The target is a bacterial winged helix-turn-helix transcriptional regulator.

Target sequence: MQSFCAQKLKTLADSTRLEVLELLMNGPKHVGEINAVLGLQQSLLSHHLKVLREEGFVTATRDGKAVLYQLDPAVERANAGKAIDLGCCLLSFESHR

Starting antibody Fv, numbered sequentially along each chain: VH: QVQLQQSGADLVRPGASVKLSCTASGFTIAKRYMHWVKQRPEQGLEWIGRIDPKKGETKYAPKFQDKATLTADTSSNTAYLQLSSLTSEDTAVYYCGRVDAKGSWGQGTTLTVSS VL: DIVMTQSQKLMSTSVGDRVSITCKASQIVSSLVAWYQQKPGQSPKPLIYLASNRHTGVPDRFTGSGSGTDFTLTINNVQSDDLADYFCLQTNSLPLTFGAGTKLELK

Modelled complex:
Amino acid sequence: MQSFCAQKLKTLADSTRLEVLELLMNGPKHVGEINAVLGLQQSLLSHHLKVLREEGFVTATRDGKAVLYQLDPAVERANAGKAIDLGCCLLSFESHR
Amino acid sequence: QVQLQQSGADLVRPGASVKLSCTASGFTIAKRYMHWVKQRPEQGLEWIGRIDPKKGETKYAPKFQDKATLTADTSSNTAYLQLSSLTSEDTAVYYCGRVDAKGSWGQGTTLTVSS
Amino acid sequence: DIVMTQSQKLMSTSVGDRVSITCKASQIVSSLVAWYQQKPGQSPKPLIYLASNRHTGVPDRFTGSGSGTDFTLTINNVQSDDLADYFCLQTNSLPLTFGAGTKLELK
């Protein structure tokens, strides 16, 4: 059986889902704003957002006619808010400059 | 590295049709919207339309609805812009590209419509 | 169609200056604005996406700001290599629409 940590890492073993999380580290975004970064077909973006939502990484709320995504409040942050604490490890996004 | 290689310059007669190509490397077009843009010195940049290469679904600016046809071939990773019933107004540089965060544009194809 | 207005067609500057190029949308476009740089004979180069995010390889002297309808591209410490045309693009609504551009030149 996979551990709780292995399940989280399996969800994050996708470059698109990592990009979504990195984007949302800086605050909530509407679906259109997320796709301004990713440029994906709508059905593919919806799939990735669904996976992240079901695994507890993001929440979705209706904001008028649009859907607003943000990091799930239950997600723990570390390194002055620059990393996600998975318990077993830290997910940190690189800043190459 | 994301790159888009467009077909070479073309000189065509009024009334003809032309098909411009845009081949991607460093990403799979099947997962992205592909966009086409027209540039003339006095008219600036004009968005022609976009295509979902996997489904073949297209959206066009109203001005180009009866002028342009977007197609794609996912097996060759290539998008196409067909322009019909060419006039001098179609003389321009045409760009293909992505408008997202990792997006770039091809080098452009100069089309000259000359009588 | 959403009209993107760049009121400054030409701006004269000197190396080392700070320049601000503006772009105004005719309707609310949230932060769905991109900025492009184009030099003569070249294709447009992406600078900024989602109003304020720099594309990879873009120097940090380029900053974007704004949301809603009013957007600004600021170039700090202008270099001679920054002399080009600059265009805004809105991606909020189809058809996608560009500003007419702002040419940056030396005094």

All structures and changes in binding described here are a model's predictions for each variant, not measurements.

The first step changes heavy-chain aspartate 52 to serine and heavy-chain alanine 101 to asparagine, and the variant ranks worse. Neither it nor the starting design can be placed reliably on the target, so there are no contacts to explain the difference. The starting sequence remains the working design.

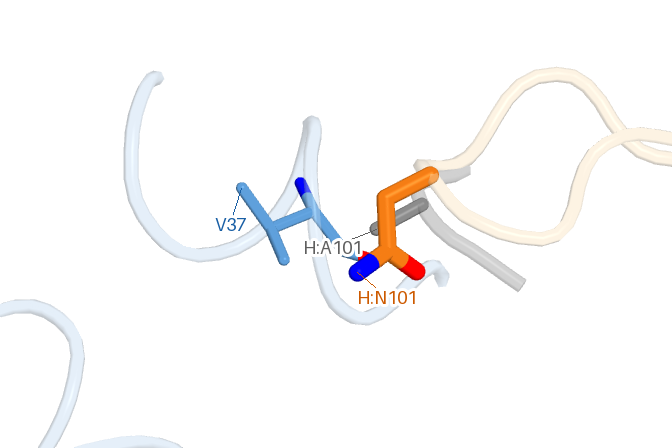
Heavy-chain alanine 101 to asparagine near target Val37, with the old side chain in gray, the new one in orange and the target in blue. These views use one predicted model apiece and draw its polar contacts as dashes; the description keeps to bonds found in a majority of the models.

Changing heavy-chain alanine 101 to lysine and light-chain threonine 91 to histidine is predicted to improve binding. A defined pose appears. Lys101, in CDR-H3, forms backbone-to-backbone hydrogen bonds with target Ala36 and Val37 and lies against Val37, while His91, in CDR-L3, rests on target Ala36. Lysine's long hydrocarbon stem and histidine's flat ring plausibly cover these small nonpolar helix residues better than the shorter originals. Both edits enter the working design.

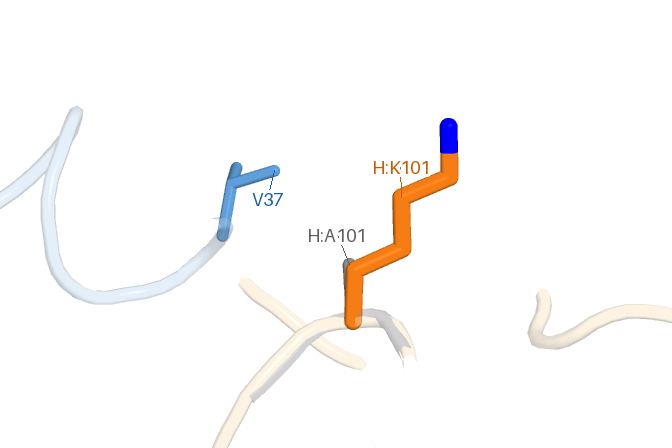
Heavy-chain alanine 101 to lysine, with target Val37.

Next, heavy-chain aspartate 52 becomes phenylalanine and heavy-chain lysine 55 becomes threonine. This pair ranks far worse and is dropped. In CDR-H2, Asp52 sits against target Gln41 and hydrogen-bonds to it, while Lys55 only grazes target Ser43. The variant has no dependable pose. A bulky ring cannot replace that hydrogen bond and may lack room in these surroundings.

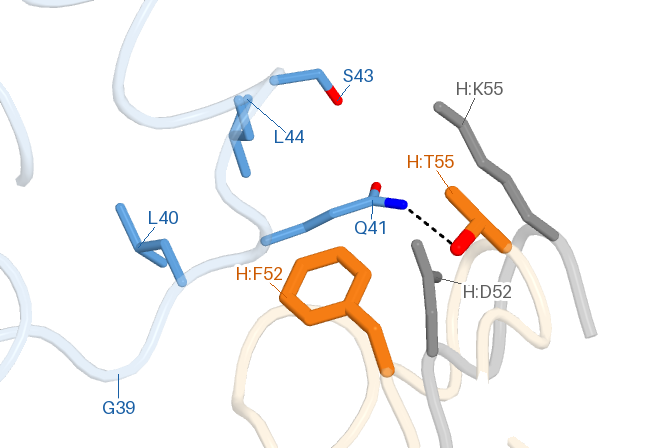
Heavy-chain aspartate 52 to phenylalanine and lysine 55 to threonine, with target Gly39, Leu40, Gln41, Ser43 and Leu44.

Heavy-chain arginine 32 to serine, together with heavy-chain lysine 101 to proline, is predicted to impair binding severely. Arg32, in CDR-H1, reaches the backbone of target Leu38 with a hydrogen bond and leans on target Leu40, and serine is probably too short for either role. Proline has no amide hydrogen and restricts the backbone, which could disrupt the pairing at position 101. The pose becomes uncertain, and the working design stands.

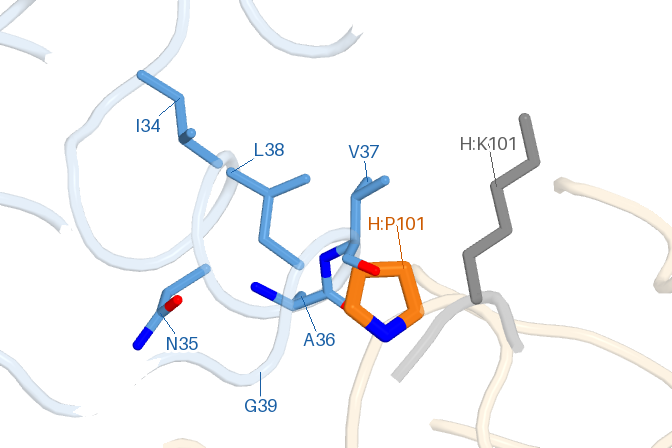
Heavy-chain lysine 101 to proline, laid onto the earlier design's pose, with target residues Ile34 through Gly39.

The following step takes heavy-chain tyrosine 33 to isoleucine and heavy-chain aspartate 100 to phenylalanine, and ranks much worse. In the working design, Tyr33 pairs its backbone with target Gly39, covers Leu40 and Gln41, and hydrogen-bonds to the backbone of Gln42. Asp100 fits against target Leu38 and Gly39. A branched residue and a large ring may fit poorly so near the target's backbone, though without a reliable pose this is conjecture. Neither edit is kept.

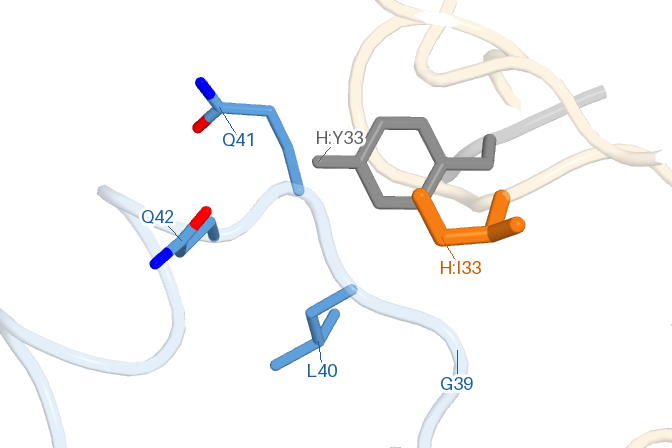
Heavy-chain tyrosine 33 to isoleucine, with target Gly39, Leu40, Gln41 and Gln42.

With heavy-chain aspartate 100 to lysine and heavy-chain lysine 101 to glycine, the ranking is again far worse. These neighbors hold the target stretch from Ala36 to Gly39, and the variant finds no settled position there. One edit reverses a charge, while the other removes the side chain touching target Val37 and loosens the loop. Either could be responsible, and both are discarded.

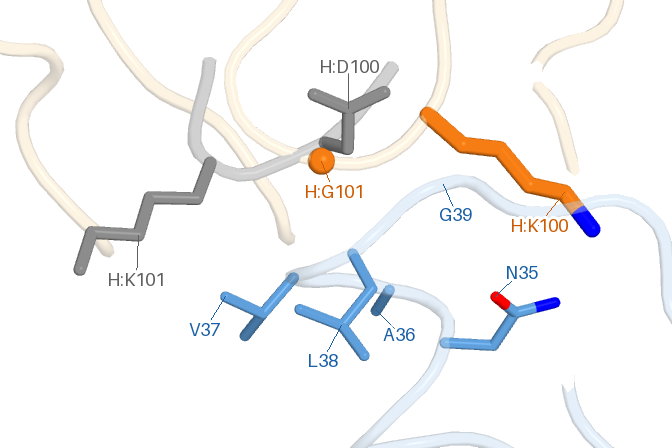
Heavy-chain aspartate 100 to lysine and lysine 101 to glycine, with target residues Asn35 through Gly39.

Heavy-chain lysine 55 to threonine returns, now with light-chain leucine 32 to isoleucine, and the result ranks better. Thr55 gives up the faint touch on target Ser43 and makes no lasting contact. In CDR-L1, Ile32 keeps leucine's contacts with target Gly32 and Glu33 and adds Ala36, so branching closer to the backbone may suit this shallow helix face. Light-chain Ser30 also gains a hydrogen bond to target Glu33, and light-chain Leu50 meets target Lys29. Both edits are carried forward.

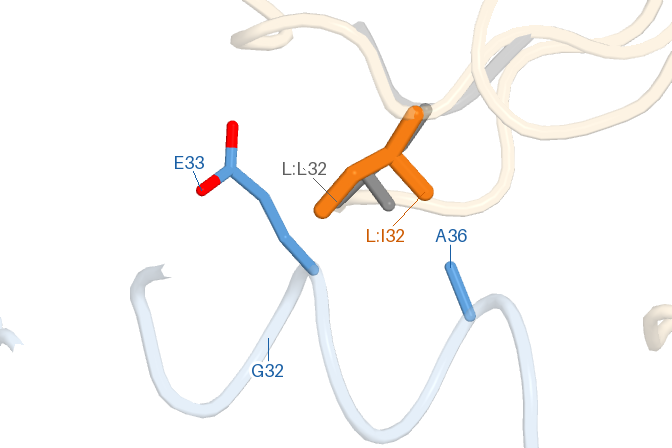
Light-chain leucine 32 to isoleucine, with target Gly32, Glu33 and Ala36.

Changing heavy-chain isoleucine 29 to leucine and light-chain leucine 50 to glutamine is predicted to impair binding sharply. Heavy-chain position 29 loses only a marginal contact with target Gln41. In CDR-L2, Leu50 lies along target Lys29 and Glu33, whereas Gln50 makes a hydrogen bond to the Glu33 backbone instead. Charged residues have nonpolar stems, and covering them may be worth more than this new bond. The working design is unchanged.

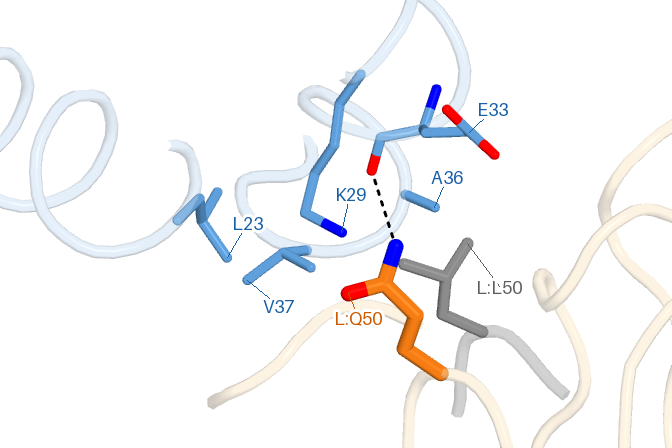
Light-chain leucine 50 to glutamine, with target Leu23, Lys29, Glu33, Ala36 and Val37.

Heavy-chain alanine 30 to threonine, paired with light-chain isoleucine 32 to histidine, ranks far worse and is set aside. Ala30 uses its backbone to hydrogen-bond to target Gln41, and Ile32 fits against target Gly32, Glu33 and Ala36. The variant cannot be placed with confidence. A polar ring may match that small patch poorly, although the threonine could also disturb CDR-H1.

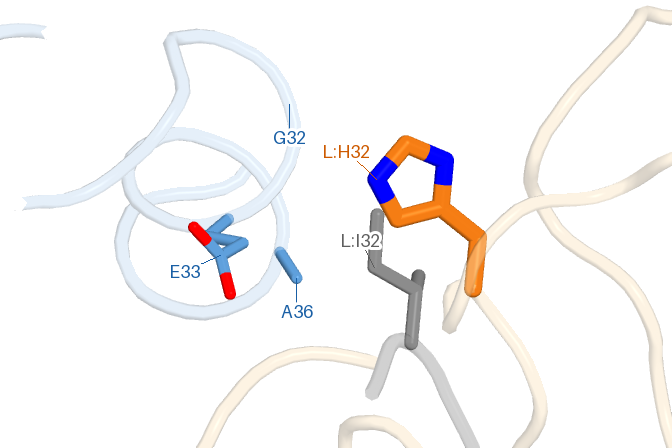
Light-chain isoleucine 32 to histidine, with target Gly32, Glu33 and Ala36.

Now heavy-chain tyrosine 33 becomes glycine and heavy-chain aspartate 52 becomes phenylalanine, a combination predicted to improve binding. Tyr33's contacts with target Leu40, Gln41 and Gln42 disappear, but Gly33 restores the backbone pairing with target Gly39, which the working design had lost. Phe52 trades aspartate's hydrogen bond for packing against target Leu40 and Gln41. Heavy-chain Thr55 now touches and hydrogen-bonds to Gln41, and heavy-chain Arg32 gains a salt bridge with target Glu19.

Phe52 fared badly in the earlier variant that still had Tyr33, which suggests that removing one ring makes room for the other. Both edits join the working design.

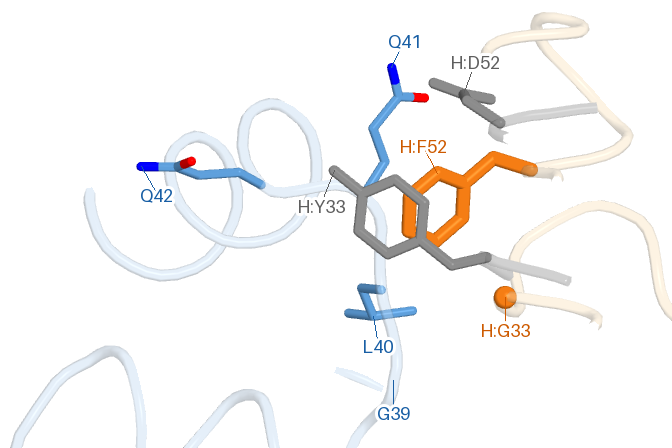
Heavy-chain tyrosine 33 to glycine and aspartate 52 to phenylalanine, with target Gly39, Leu40, Gln41 and Gln42.

Two light-chain edits follow, isoleucine 32 to proline and leucine 50 to serine, and they rank much worse. Pro32 retains target Glu33 and Ala36 but loses Gly32. Ser50 leaves target Lys29 and Glu33 and merely brushes Ala36 and Val37. Although light-chain Ser31 picks up Glu33, heavy-chain Arg32 loses target Glu19 and Leu40, and heavy-chain Thr55 no longer lies against target Gln41. Smaller side chains here seem to unsettle both chains, and the edits are rejected.

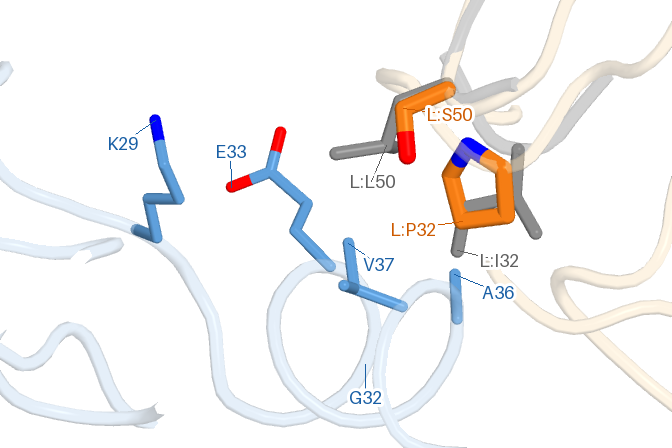
Light-chain isoleucine 32 to proline and leucine 50 to serine, with target Lys29, Gly32, Glu33, Ala36 and Val37.

Heavy-chain arginine 32 to tyrosine with heavy-chain valine 99 to alanine is predicted to impair binding. Tyr32 still rests on target Leu40 but loses the salt bridge to Glu19 and the hydrogen bond to the Leu38 backbone. Position 99 only skims target Ala36 with either residue. Heavy-chain Lys31 gains a hydrogen bond to target Thr16 and contact with Leu40, while heavy-chain Thr55 loses its packing against target Gln41. The gains apparently fall short of the losses, so the working design stays.

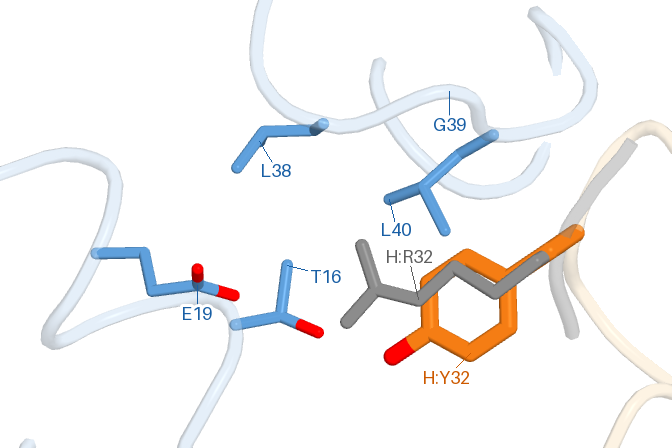
Heavy-chain arginine 32 to tyrosine, with target Thr16, Glu19, Leu38, Gly39 and Leu40.

When light-chain isoleucine 32 becomes phenylalanine and light-chain leucine 50 becomes asparagine, the design ranks far worse. The original pair covers target Lys29, Gly32, Glu33 and Ala36, and the replacements yield no trustworthy pose. Phenylalanine is nonpolar but perhaps too large, while asparagine is near leucine's size but polar. Both shape and chemistry may matter on this helix, and neither edit is retained.

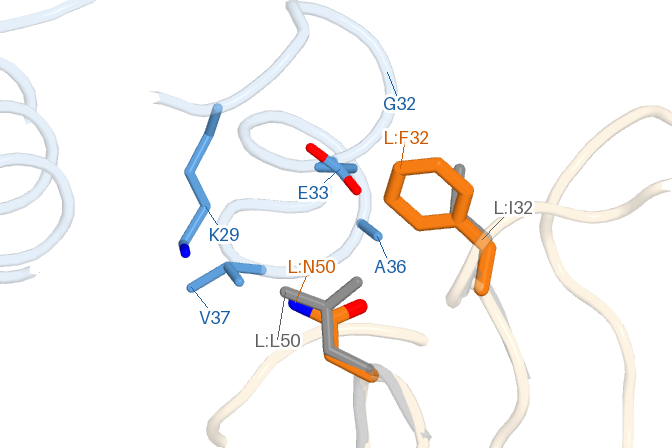
Light-chain isoleucine 32 to phenylalanine and leucine 50 to asparagine, laid onto the earlier design's pose, with target Lys29, Gly32, Glu33, Ala36 and Val37.

Heavy-chain lysine 101 to methionine plus light-chain leucine 50 to glycine is predicted to impair binding greatly, and is dropped. Methionine could in principle mimic lysine's packing and backbone bond with target Val37, though it lacks the charge. Glycine leaves nothing to cover target Lys29 and Glu33. The pose is no longer well defined, and the two effects cannot be separated.

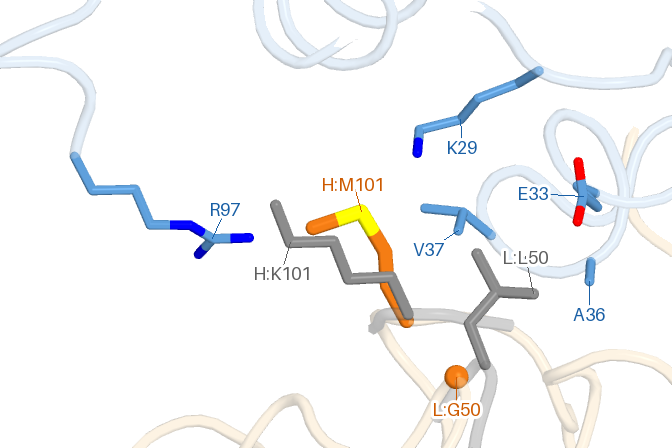
Heavy-chain lysine 101 to methionine and light-chain leucine 50 to glycine, with target Lys29, Glu33, Ala36, Val37 and Arg97.

Another step changes heavy-chain phenylalanine 52 to leucine and light-chain tyrosine 49 to isoleucine, ranking far worse. Phe52 covers target Leu40 and Gln41, and Tyr49, a framework residue, sits against target Val37. With both rings gone, no clear pose remains. Branched nonpolar side chains may lack the necessary reach or flat surface, so the working design keeps its rings.

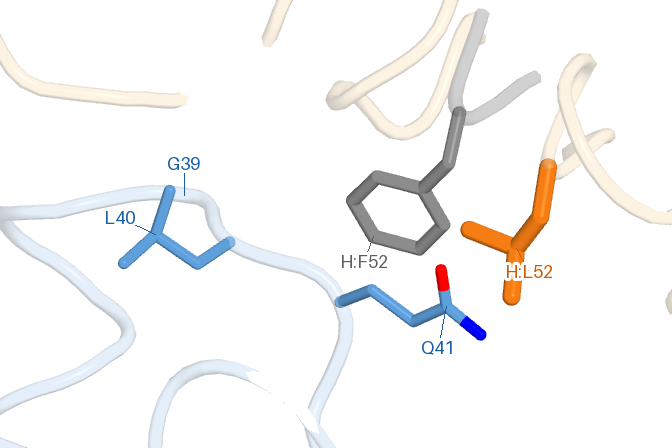
Heavy-chain phenylalanine 52 to leucine, with target Gly39, Leu40 and Gln41.

Heavy-chain aspartate 100 to valine, combined with light-chain leucine 50 to glutamine, also ranks much worse. Position 100 shifts from target Leu38 and Gly39 to Val37 and Leu38. Gln50 makes only glancing contacts with target Leu23, Lys29, Glu33 and Val37, and light-chain Ile32 loses target Gly32. Heavy-chain Lys101 gains a salt bridge with target Glu22, but this apparently cannot offset the looser fit. The edits are not adopted.

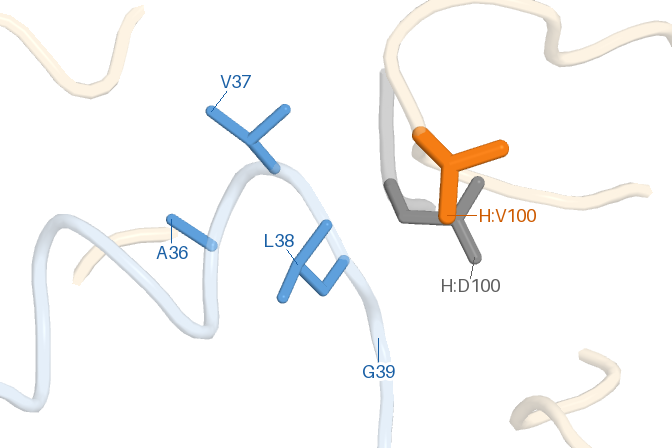
Heavy-chain aspartate 100 to valine, with target Ala36, Val37, Leu38 and Gly39.

Changing heavy-chain lysine 54 to glutamate and heavy-chain arginine 98 to tyrosine is predicted to improve binding. Neither position contacts the target consistently before or after, and heavy-chain Arg32 even loses its packing against target Leu40. The contacts do not explain the gain, which might come from altered loop shape or reduced positive charge. Both edits pass into the working design.

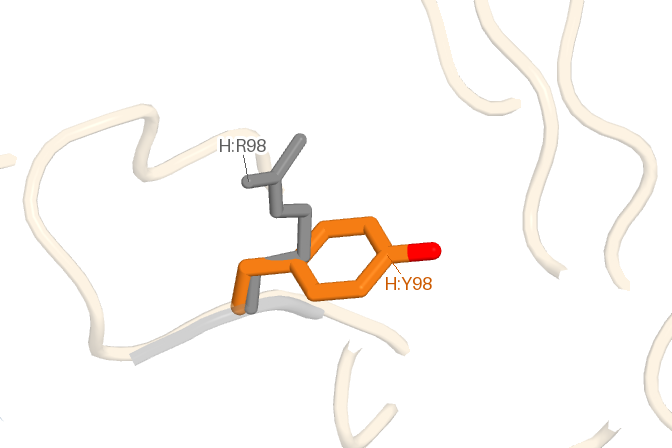
Heavy-chain arginine 98 to tyrosine, with no target residue close enough to be drawn.

Heavy-chain phenylalanine 52 to aspartate and light-chain histidine 91 to threonine restore two starting residues, and the variant ranks far worse. The rings that meet target Leu40 and Gln41 on one side and Ala36 on the other are removed, and the pose becomes unreliable. With glycine at heavy-chain position 33, aspartate probably leaves a gap over target Leu40. The working design is retained.

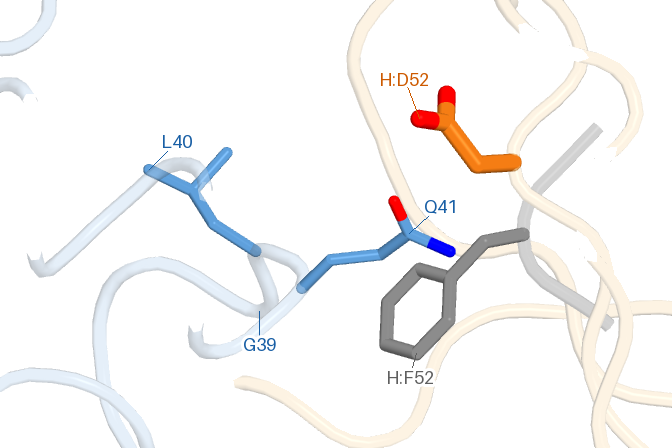
Heavy-chain phenylalanine 52 to aspartate, with target Gly39, Leu40 and Gln41.

The best design overall carries heavy-chain Gly33, Phe52, Glu54, Thr55, Tyr98 and Lys101, with light-chain Ile32 and His91. It ranks far better than the start and has a confidently predicted interface.

Final sequence: VH: QVQLQQSGADLVRPGASVKLSCTASGFTIAKRGMHWVKQRPEQGLEWIGRIFPETGETKYAPKFQDKATLTADTSSNTAYLQLSSLTSEDTAVYYCGYVDKKGSWGQGTTLTVSS VL: DIVMTQSQKLMSTSVGDRVSITCKASQIVSSIVAWYQQKPGQSPKPLIYLASNRHTGVPDRFTGSGSGTDFTLTINNVQSDDLADYFCLQHNSLPLTFGAGTKLELK

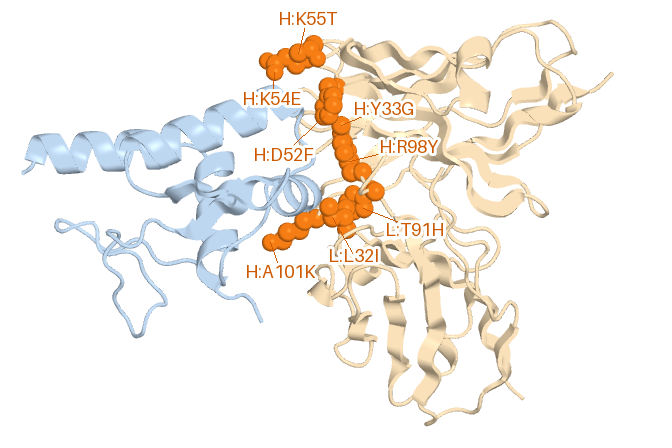
The whole final complex, with the target in pale blue, the binder in pale orange and side chains that differ from the start as orange spheres.

The predictions favor a binder that covers the target helix from Gly32 to Leu38 and follows the adjoining loop through Gln41. On the helix, they favor medium-sized nonpolar side chains at light-chain positions 32 and 50, with isoleucine across target Gly32, Glu33 and Ala36 and leucine against Glu33. Rings suit light-chain positions 91 and 49, where histidine meets target Ala36 and tyrosine meets Val37. Heavy-chain Lys101 adds packing and a backbone hydrogen bond at Val37, while the compact heavy-chain Asp100 fits against target Leu38 and Gly39.

Along the loop, the favored heavy-chain arrangement is Gly33 pairing with the backbone of target Gly39, Phe52 covering Leu40 and Gln41, and Thr55 hydrogen-bonding to Gln41. Heavy-chain Lys31 reaches target Leu44 just beyond. Heavy-chain Arg32, Glu54 and Tyr98 also seem worth keeping, although they are not among the main contacts of the final model.

The predictions disfavor polar or tiny residues at light-chain position 50, rings or proline at light-chain position 32, replacing heavy-chain Asp100 or Lys101, and placing heavy-chain Phe52 beside Tyr33. Because every step changes two residues, these preferences are inferred from combinations. Across them, close packing and backbone pairing appear to matter more than an extra polar contact gained at the expense of fit.